Interviewer: The target is a ricin B lectin domain-containing protein from Rhizoctonia solani.

Target sequence: MALPPGDYRVLTEDGKQSLFIPPPGLIGTPVEVVPSDMPLITVVHIEPRGDRYTLTRAEDPRGIPGAPVIGSFGPNPEPGQKVQIVPSGAEDTTEWRIEPLPHQPGTQNIYRIRPAEETGLGGLYWTATGNGQPVELIDFRDEPGQKWTFDRTGN

Starting minibinder: SRAMYRLAEFLLAREERALRGLERQERRAAREGNKDDLAQARYYMAQVRRRIRILRRWLRENA

Predicted starting complex, target first:
């Protein structure tokens, strides 16, 4: 199911970890996860662009060249590469596919996140690797750390 | 929990190191008259200071 534009809390499937962007928050800062009950939750703005999405910290400016976005360096990330703050409009990975799990009942939507330019089977997926550790792009695993939920925040 | 408390201490220390780095960037930008770098440093400093306050409060309340 498509995500409407807006602000979200991004959590692992088990709800125990939430996305967190540590200091300094500048270009190059890795995206991490922390326990979901920690008071340092990052709010992420998600904007659809056709069948792809851009993700930013909700507090950051958007829509200008070079603005910080959640991405990965280079157009073709390699296994183990981090999800990081990168400049928009460059040759980096700045757009994502957010793919619902094919057979999930109509109650809660669970997603995998991968670089927008990857198509077909295989490829790399956002993977939680531990609290206070970078989210990495890793080959497909059927594990909670590669499965994400998006909780709409605010009104 | 004890593990969560130790994680919060780690995160606070990291925030404090980042603040010191940003303060150096602010001073350099001010000396060089670089208005864009100054505004950028201050933008991130405000965010870091907010999280430091949150973490310090949490640690006091969970000591």
């Amino acid at each position: 199911m498509a995500l409407p534009p807006g602000d979200y809390r991004v959590l692992t499937e088990d709800g125990k970890q939430s996305l967190f962007i540590p200091p300094p928050g500048l270009i190059g800062t890795p995206v991490e996860v922390v326990p979901s009950d920690m008071p340092l939750i990052t709010v992420v703005h998600i904007e659809p662009r056709g069948d792809r999405y851009t993700l930013t910290r909700a507090e950051d400016p958007r829509g200008i060249p070079g603005a910080p976005v959640i991405g990965s360096f280079g157009p073709n990330p390699e296994p183990g590469q981090k999800v990081q703050i990168v400049p928009s409009g460059a040759e980096d990975t700045t757009e994502w596919r957010i793919e619902p799990l094919p057979h999930q009942p109509g109650t809660q939507n669970i997603y995998r996140i991968r670089p927008a330019e990857e198509t077909g089977l295989g490829g790399l997926y956002w993977t939680a690797t531990g609290n206070g550790q970078p989210v990495e792009l890793i080959d497909f695993r059927d594990e909670p750390g590669q499965k994400w939920t998006f909780d709409r925040t605010g009104n | 929990s004890r593990a969560m408390y130790r994680l919060a201490e780690f995160l606070l220390a990291r925030e404090e190191r980042a603040l010191r780095g940003l303060e150096r960037q602010e001073r350099r930008a001010a000396r060089e008259g670089n208005k864009d770098d100054l505004a950028q440093a201050r933008y991130y400093m405000a965010q870091v200071r907010r999280r430091i306050r949150i973490l310090r409060r949490w640690l006091r309340e969970n000591a």

Designer: All structures and effects on binding here are computed, not measured, and reflect a prediction model's judgment of the interface.

Interviewer: The first round is M4Y/L11M, in the binder's first helix. How does it fare?

Designer: It is expected to be a much weaker binder. M4 originally rests against target D37 and M38, and L11 against target L40. The variant cannot be placed reliably. A rigid tyrosine may fit poorly where flexible methionine sat, but either substitution could be responsible.

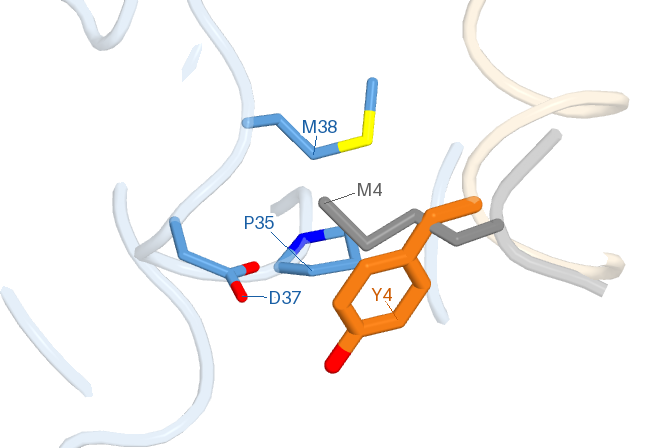
M4Y beside target P35, D37 and M38, with the old side chain gray, the new one orange and target residues blue. Only one of the repeated predictions is pictured each time, with dashes for its possible hydrogen bonds; the text follows the consensus of the predictions, so the two can differ.

Interviewer: What about Y44F/I54V, in the second helix?

Designer: That ranks far worse than the start. Y44 lies against target G25 and L26, and I54 against target P39. Losing a hydroxyl and a methylene sounds mild, yet the binder's position becomes uncertain.

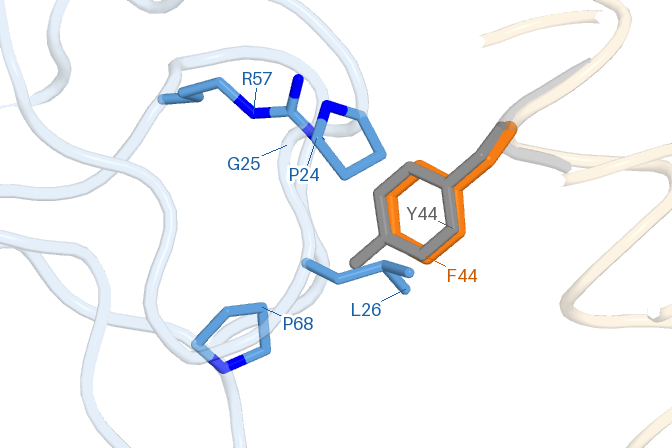
Y44F overlaid on the earlier pose, near target P24, G25 and L26.

Interviewer: And M4Q alone?

Designer: It is predicted to be very harmful here, with no dependable docking. Glutamine is about methionine's length but polar, so it may offer less to target M38.

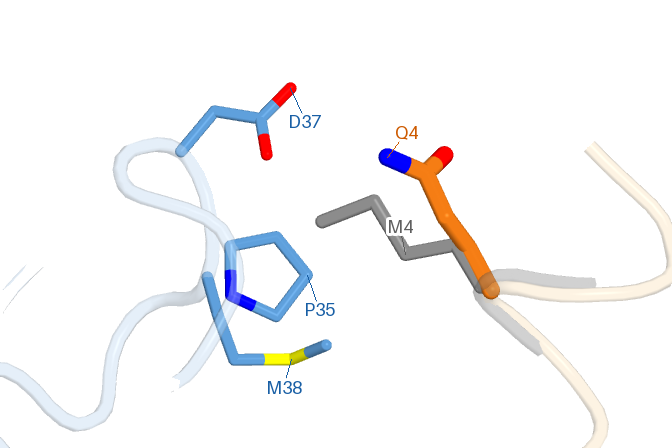
M4Q overlaid on the earlier pose, near target P35, D37 and M38.

Interviewer: What does Q47K/R51M do?

Designer: It is predicted to bind far more tightly and becomes the working design. Q47 hydrogen-bonded to target R57 and E59; K47 instead forms a salt bridge with E59. R51 lay against target F20 and L40, with its positive charge close to target R57. M51 keeps those hydrophobic partners, adds target P23 and removes the like charge, plausibly suiting this greasy patch better.

Nearby, binder Y44 gains contact with target P24, and V48 with P23 and P24, while the first helix sheds some contacts, including M4's with target D37. Neither substitution can take sole credit.

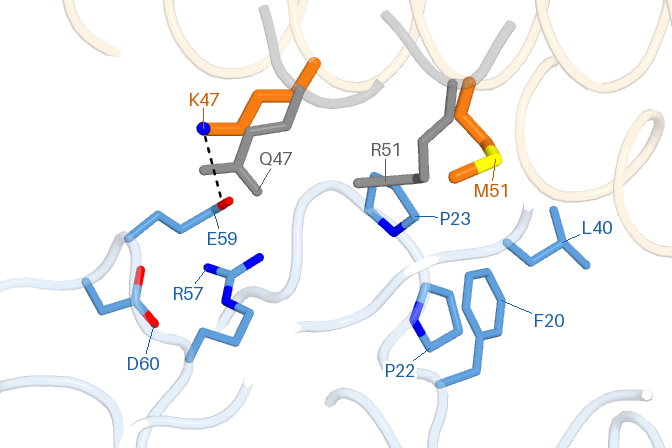
Q47K/R51M among target F20, P23, L40, R57 and E59.

Interviewer: How does R14Q/E15P compare with that?

Designer: It is computed to be strongly unfavorable, and no convincing complex emerges. R14 lies along target P22 and forms a salt bridge with target E32, while E15 touches target P23. Glutamine lacks the charge, and proline tends to disrupt a helix, so both are suspects.

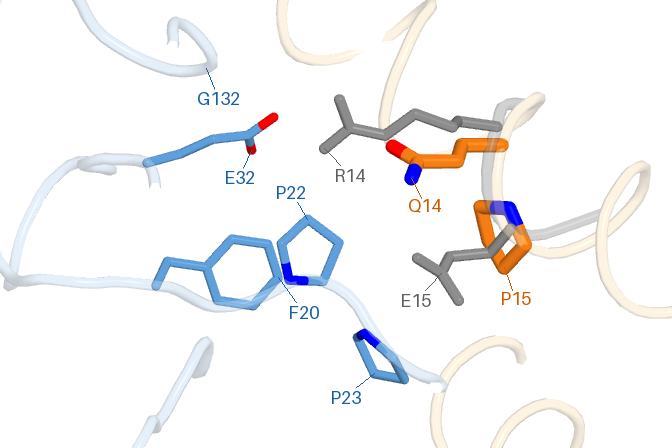
R14Q/E15P overlaid on the earlier pose, near target P22, P23 and E32.

Interviewer: And R14K/A18V?

Designer: The pair ranks far worse. K14 keeps the salt bridge to target E32 but loses the contact with P22. V18 only grazes target P24, as alanine did, and binder V48 loses target P23. Charge alone may be insufficient at position 14, though valine, a poorer helix former, could contribute.

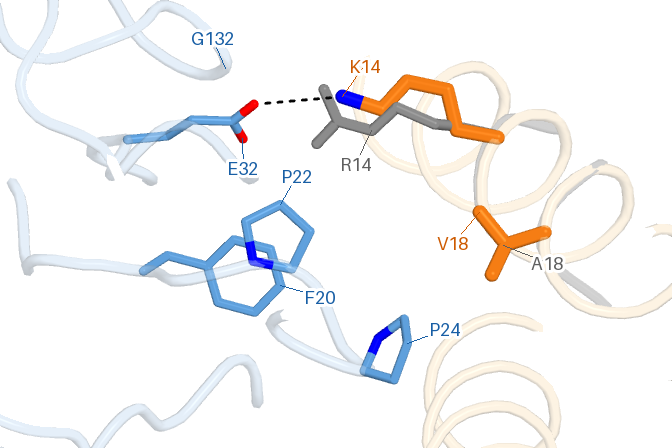
R14K/A18V near target P22, P24 and E32.

Interviewer: What happens with F10A/R14G?

Designer: Binding is predicted to be much weaker, and the pose is unresolved. F10 only brushes target G132, whereas glycine removes the whole side chain that reached target P22 and E32. That makes R14G the likelier cause.

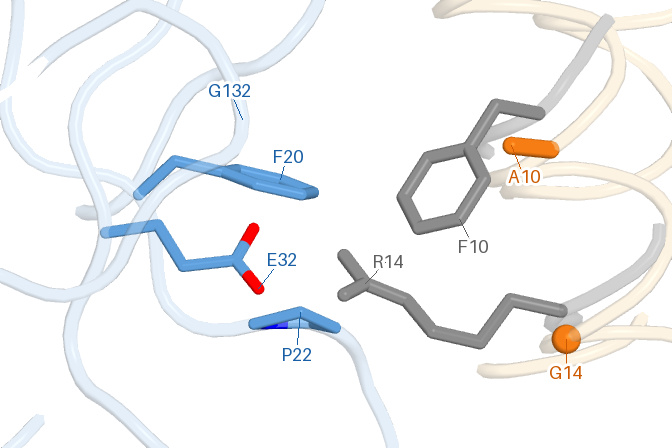
F10A/R14G near target P22, E32 and G132.

Interviewer: How about M4L/R14F?

Designer: This is expected to be a far weaker binder, with no trustworthy placement. M4 now sits against target P35 and M38, where branched leucine may fit differently. Phenylalanine could in principle cover target P22, but cannot pair with E32's charge.

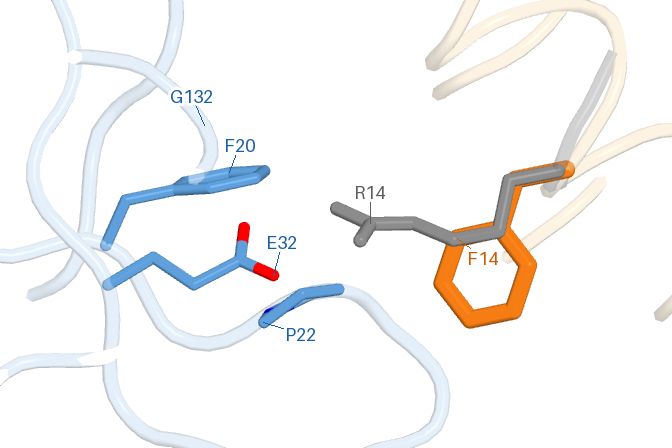
R14F overlaid on the earlier pose, near target P22 and E32.

Interviewer: What does M4Q do on the current background?

Designer: It is predicted to be helpful, and it joins the working design. Q4 keeps methionine's contacts with target P35 and M38, and its amide adds a hydrogen bond to target D37. The same substitution ranked far worse before Q47K/R51M, so that pair may seat the binder in a way that lets glutamine pay off.

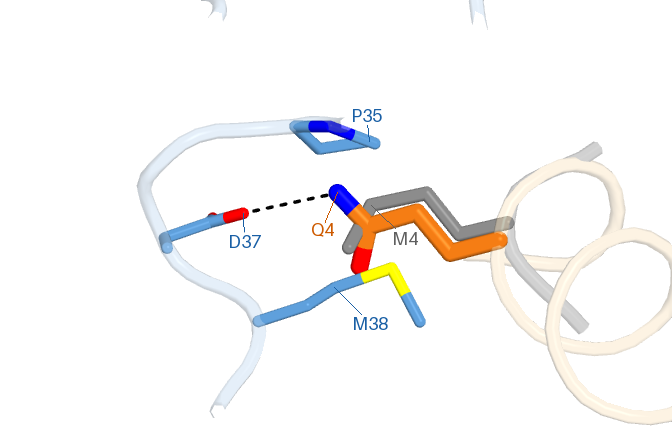
M4Q beside target P35, D37 and M38.

Interviewer: Next is R14G/Y44H.

Designer: That is computed to be highly unfavorable, leaving the binding arrangement unclear. Glycine again gives up target P22 and E32, and histidine replaces a tyrosine lying against target P24 and L26. Histidine's own effect cannot be separated out.

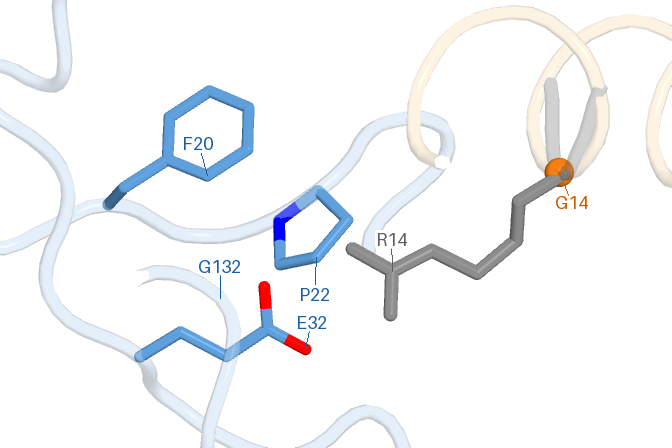
R14G overlaid on the earlier pose, near target P22 and E32.

Interviewer: And V48A?

Designer: It ranks far worse. Valine nestles against target P23 and P24, while alanine makes no consistent contact with the target. Proline rings offer nonpolar surface, and a lone methyl group is probably too short to reach them.

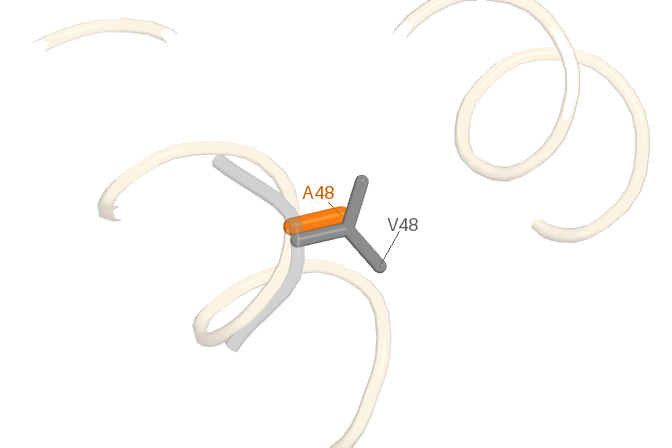
V48A with the old binder overlaid on the new pose and no target residue close enough to draw.

Interviewer: What about R14Y?

Designer: Tyrosine is predicted to be very harmful, and the binder finds no reliable position. This round isolates position 14. A large ring with a hydroxyl apparently cannot replace arginine's combination of contact with target P22 and charge pairing with E32.

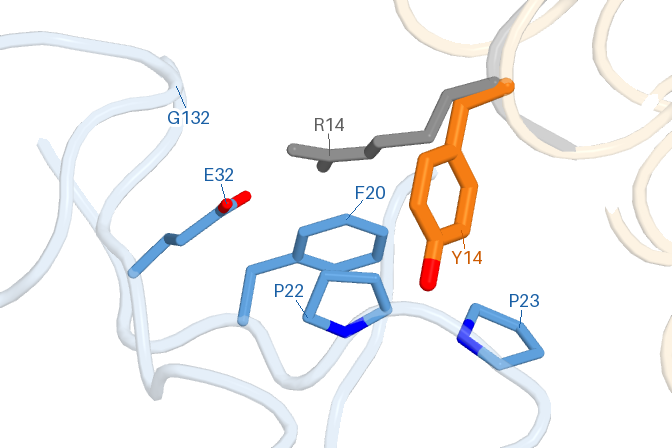
R14Y overlaid on the earlier pose, near target P22 and E32.

Interviewer: How does Y44F/L55W fare?

Designer: It is predicted to bind much more weakly, without a credible pose. Y44 touches target P24 and L26, and L55 meets target L40. Tryptophan may be too bulky there, but Y44F also appeared in an earlier losing pair, so the cause remains open.

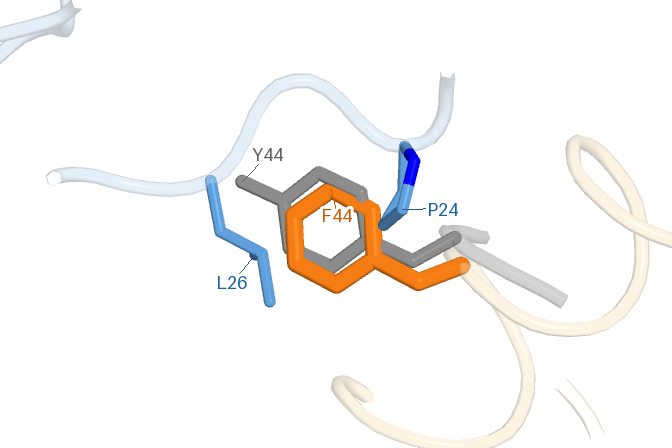
Y44F beside target P24 and L26.

Interviewer: And E15M/K47N?

Designer: That ranks worse. M15 touches target P23, as glutamate did. K47 had a salt bridge to target E59, despite sitting near positive R57; N47 trades it for a hydrogen bond to R57. Binder L11 gains target F20 and L40, Y43 hydrogen-bonds to target E59's backbone, and L7 loses target N131. The gains may not repay the lost charge pair.

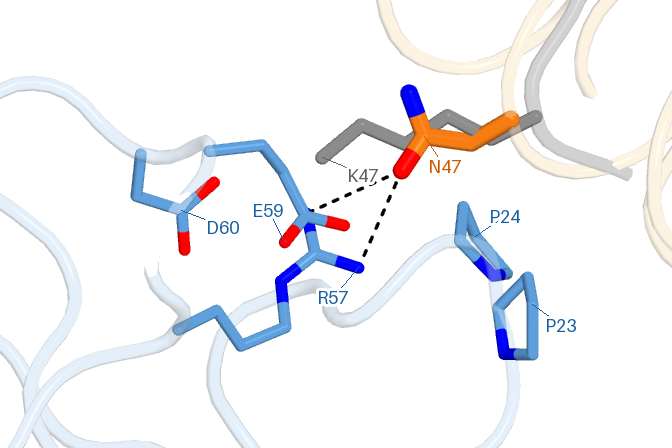
K47N near target R57 and E59.

Interviewer: What about E15N alone?

Designer: It is expected to be a much weaker binder, and its placement is doubtful. Glutamate and methionine both reach target P23, so asparagine may be too short. It also favors helices less.

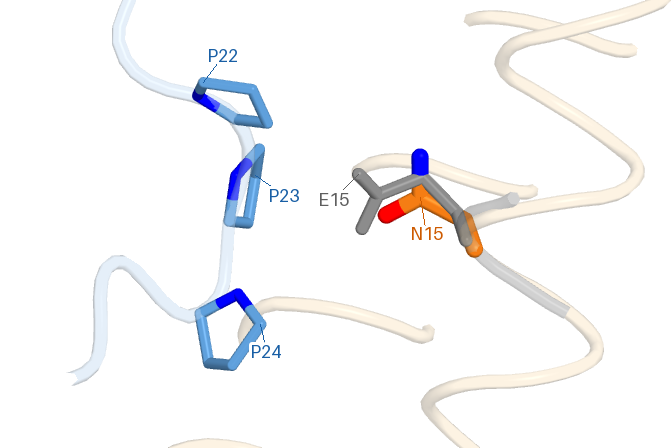
E15N overlaid on the earlier pose, near target P22, P23 and P24.

Interviewer: Then L7N/L22M?

Designer: The pair is computed to be strongly unfavorable, with no settled docking. L7 rests against target P35 and N131, while L22 hardly reaches target P24. Making position 7 polar is the more plausible cost, though it is not isolated.

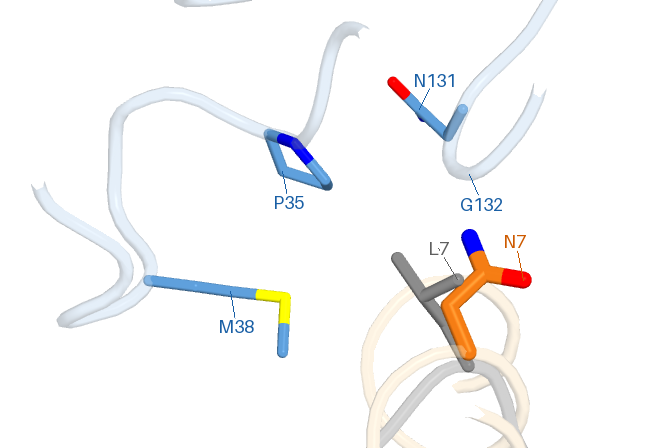
L7N overlaid on the earlier pose, near target P35 and N131.

Interviewer: What does A8L/R14L do?

Designer: It ranks far worse and yields no dependable complex. A8 just skims target M38, and leucine might crowd that spot. L14 cannot form the salt bridge to target E32, consistent with the other uncharged replacements.

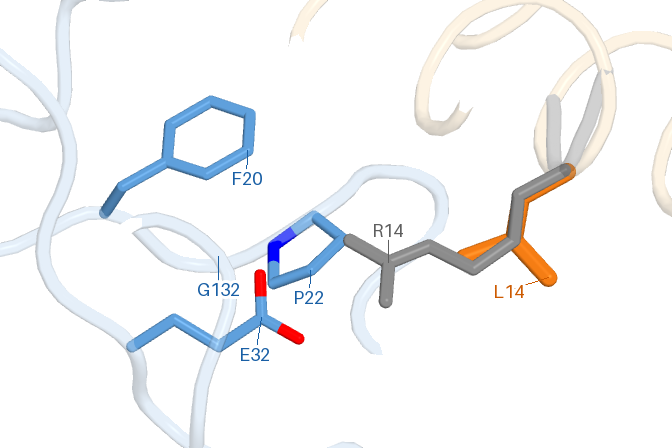
R14L overlaid on the earlier pose, near target P22 and E32.

Interviewer: And Y44N/K47E?

Designer: This is expected to be a stronger binder and becomes the working design. N44 keeps tyrosine's contact with target P24 but gives up L26. Reversing the charge at 47 switches partners: glutamate forms a salt bridge with target R57 and touches P24, though it now sits near negative E59. Binder V48 loses target P23. Pairing with R57 may be the better arrangement, but the contacts do not settle which substitution helps.

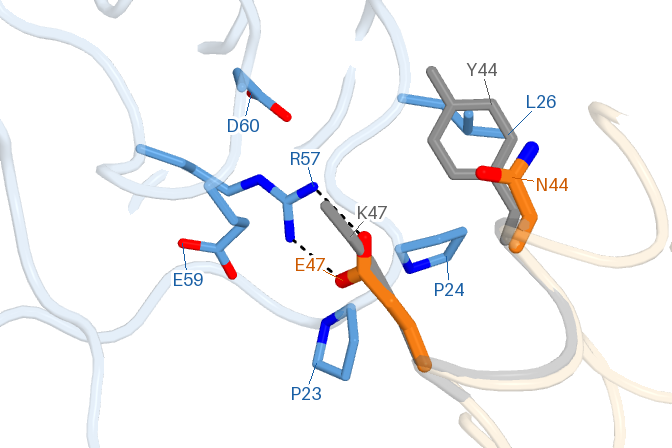
Y44N/K47E near target P24, L26, R57 and E59.

Interviewer: How about E47I/L55F?

Designer: It is predicted to be very harmful. I47 touches target P23 but loses P24 and the salt bridge to R57. F55 still meets target L40, yet binder M51 loses both F20 and L40. The lost charge pair and a larger ring disturbing neighboring M51 could both matter.

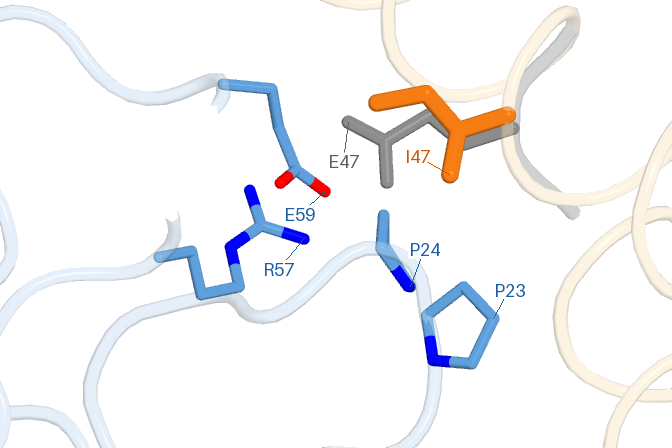
E47I near target P23, P24, R57 and E59.

Interviewer: Which design comes out best overall?

Designer: The one carrying M4Q/Y44N/Q47E/R51M. It ranks far better than the start, and its interface is predicted with confidence.

Final sequence: SRAQYRLAEFLLAREERALRGLERQERRAAREGNKDDLAQARYNMAEVRRMIRILRRWLRENA

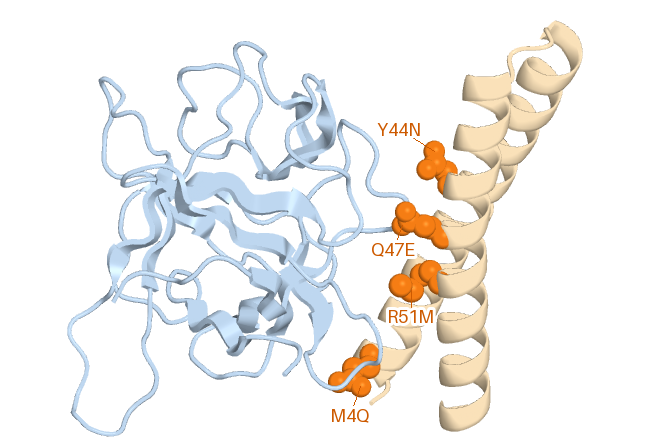
The final complex, with the target pale blue, the binder pale orange and side chains that differ from the start as orange spheres.

Interviewer: So what does this target want from a binder?

Designer: The predictions favor nonpolar coverage of its proline-rich loops and nearby hydrophobic residues. Binder V48 meets target P24, and M51 covers target F20, P23 and L40. Binder L7 meets target P35, while I54, L55 and W58 cover the target's M38 to L40 stretch.

They also favor well-placed polar groups: arginine at binder position 14 for target E32 and P22, glutamate at 47 for target R57, and glutamine at 4 for target D37, although that glutamine helps only once 47 and 51 have changed. Position 15 seems to need a side chain long enough to reach target P23, while 44 accepts a small amide alongside E47.

The clearest things to avoid are replacing R14, shrinking V48 and shortening E15. Aromatics at 55 and a polar residue at 7 also look unfavorable, though that evidence comes only from paired substitutions.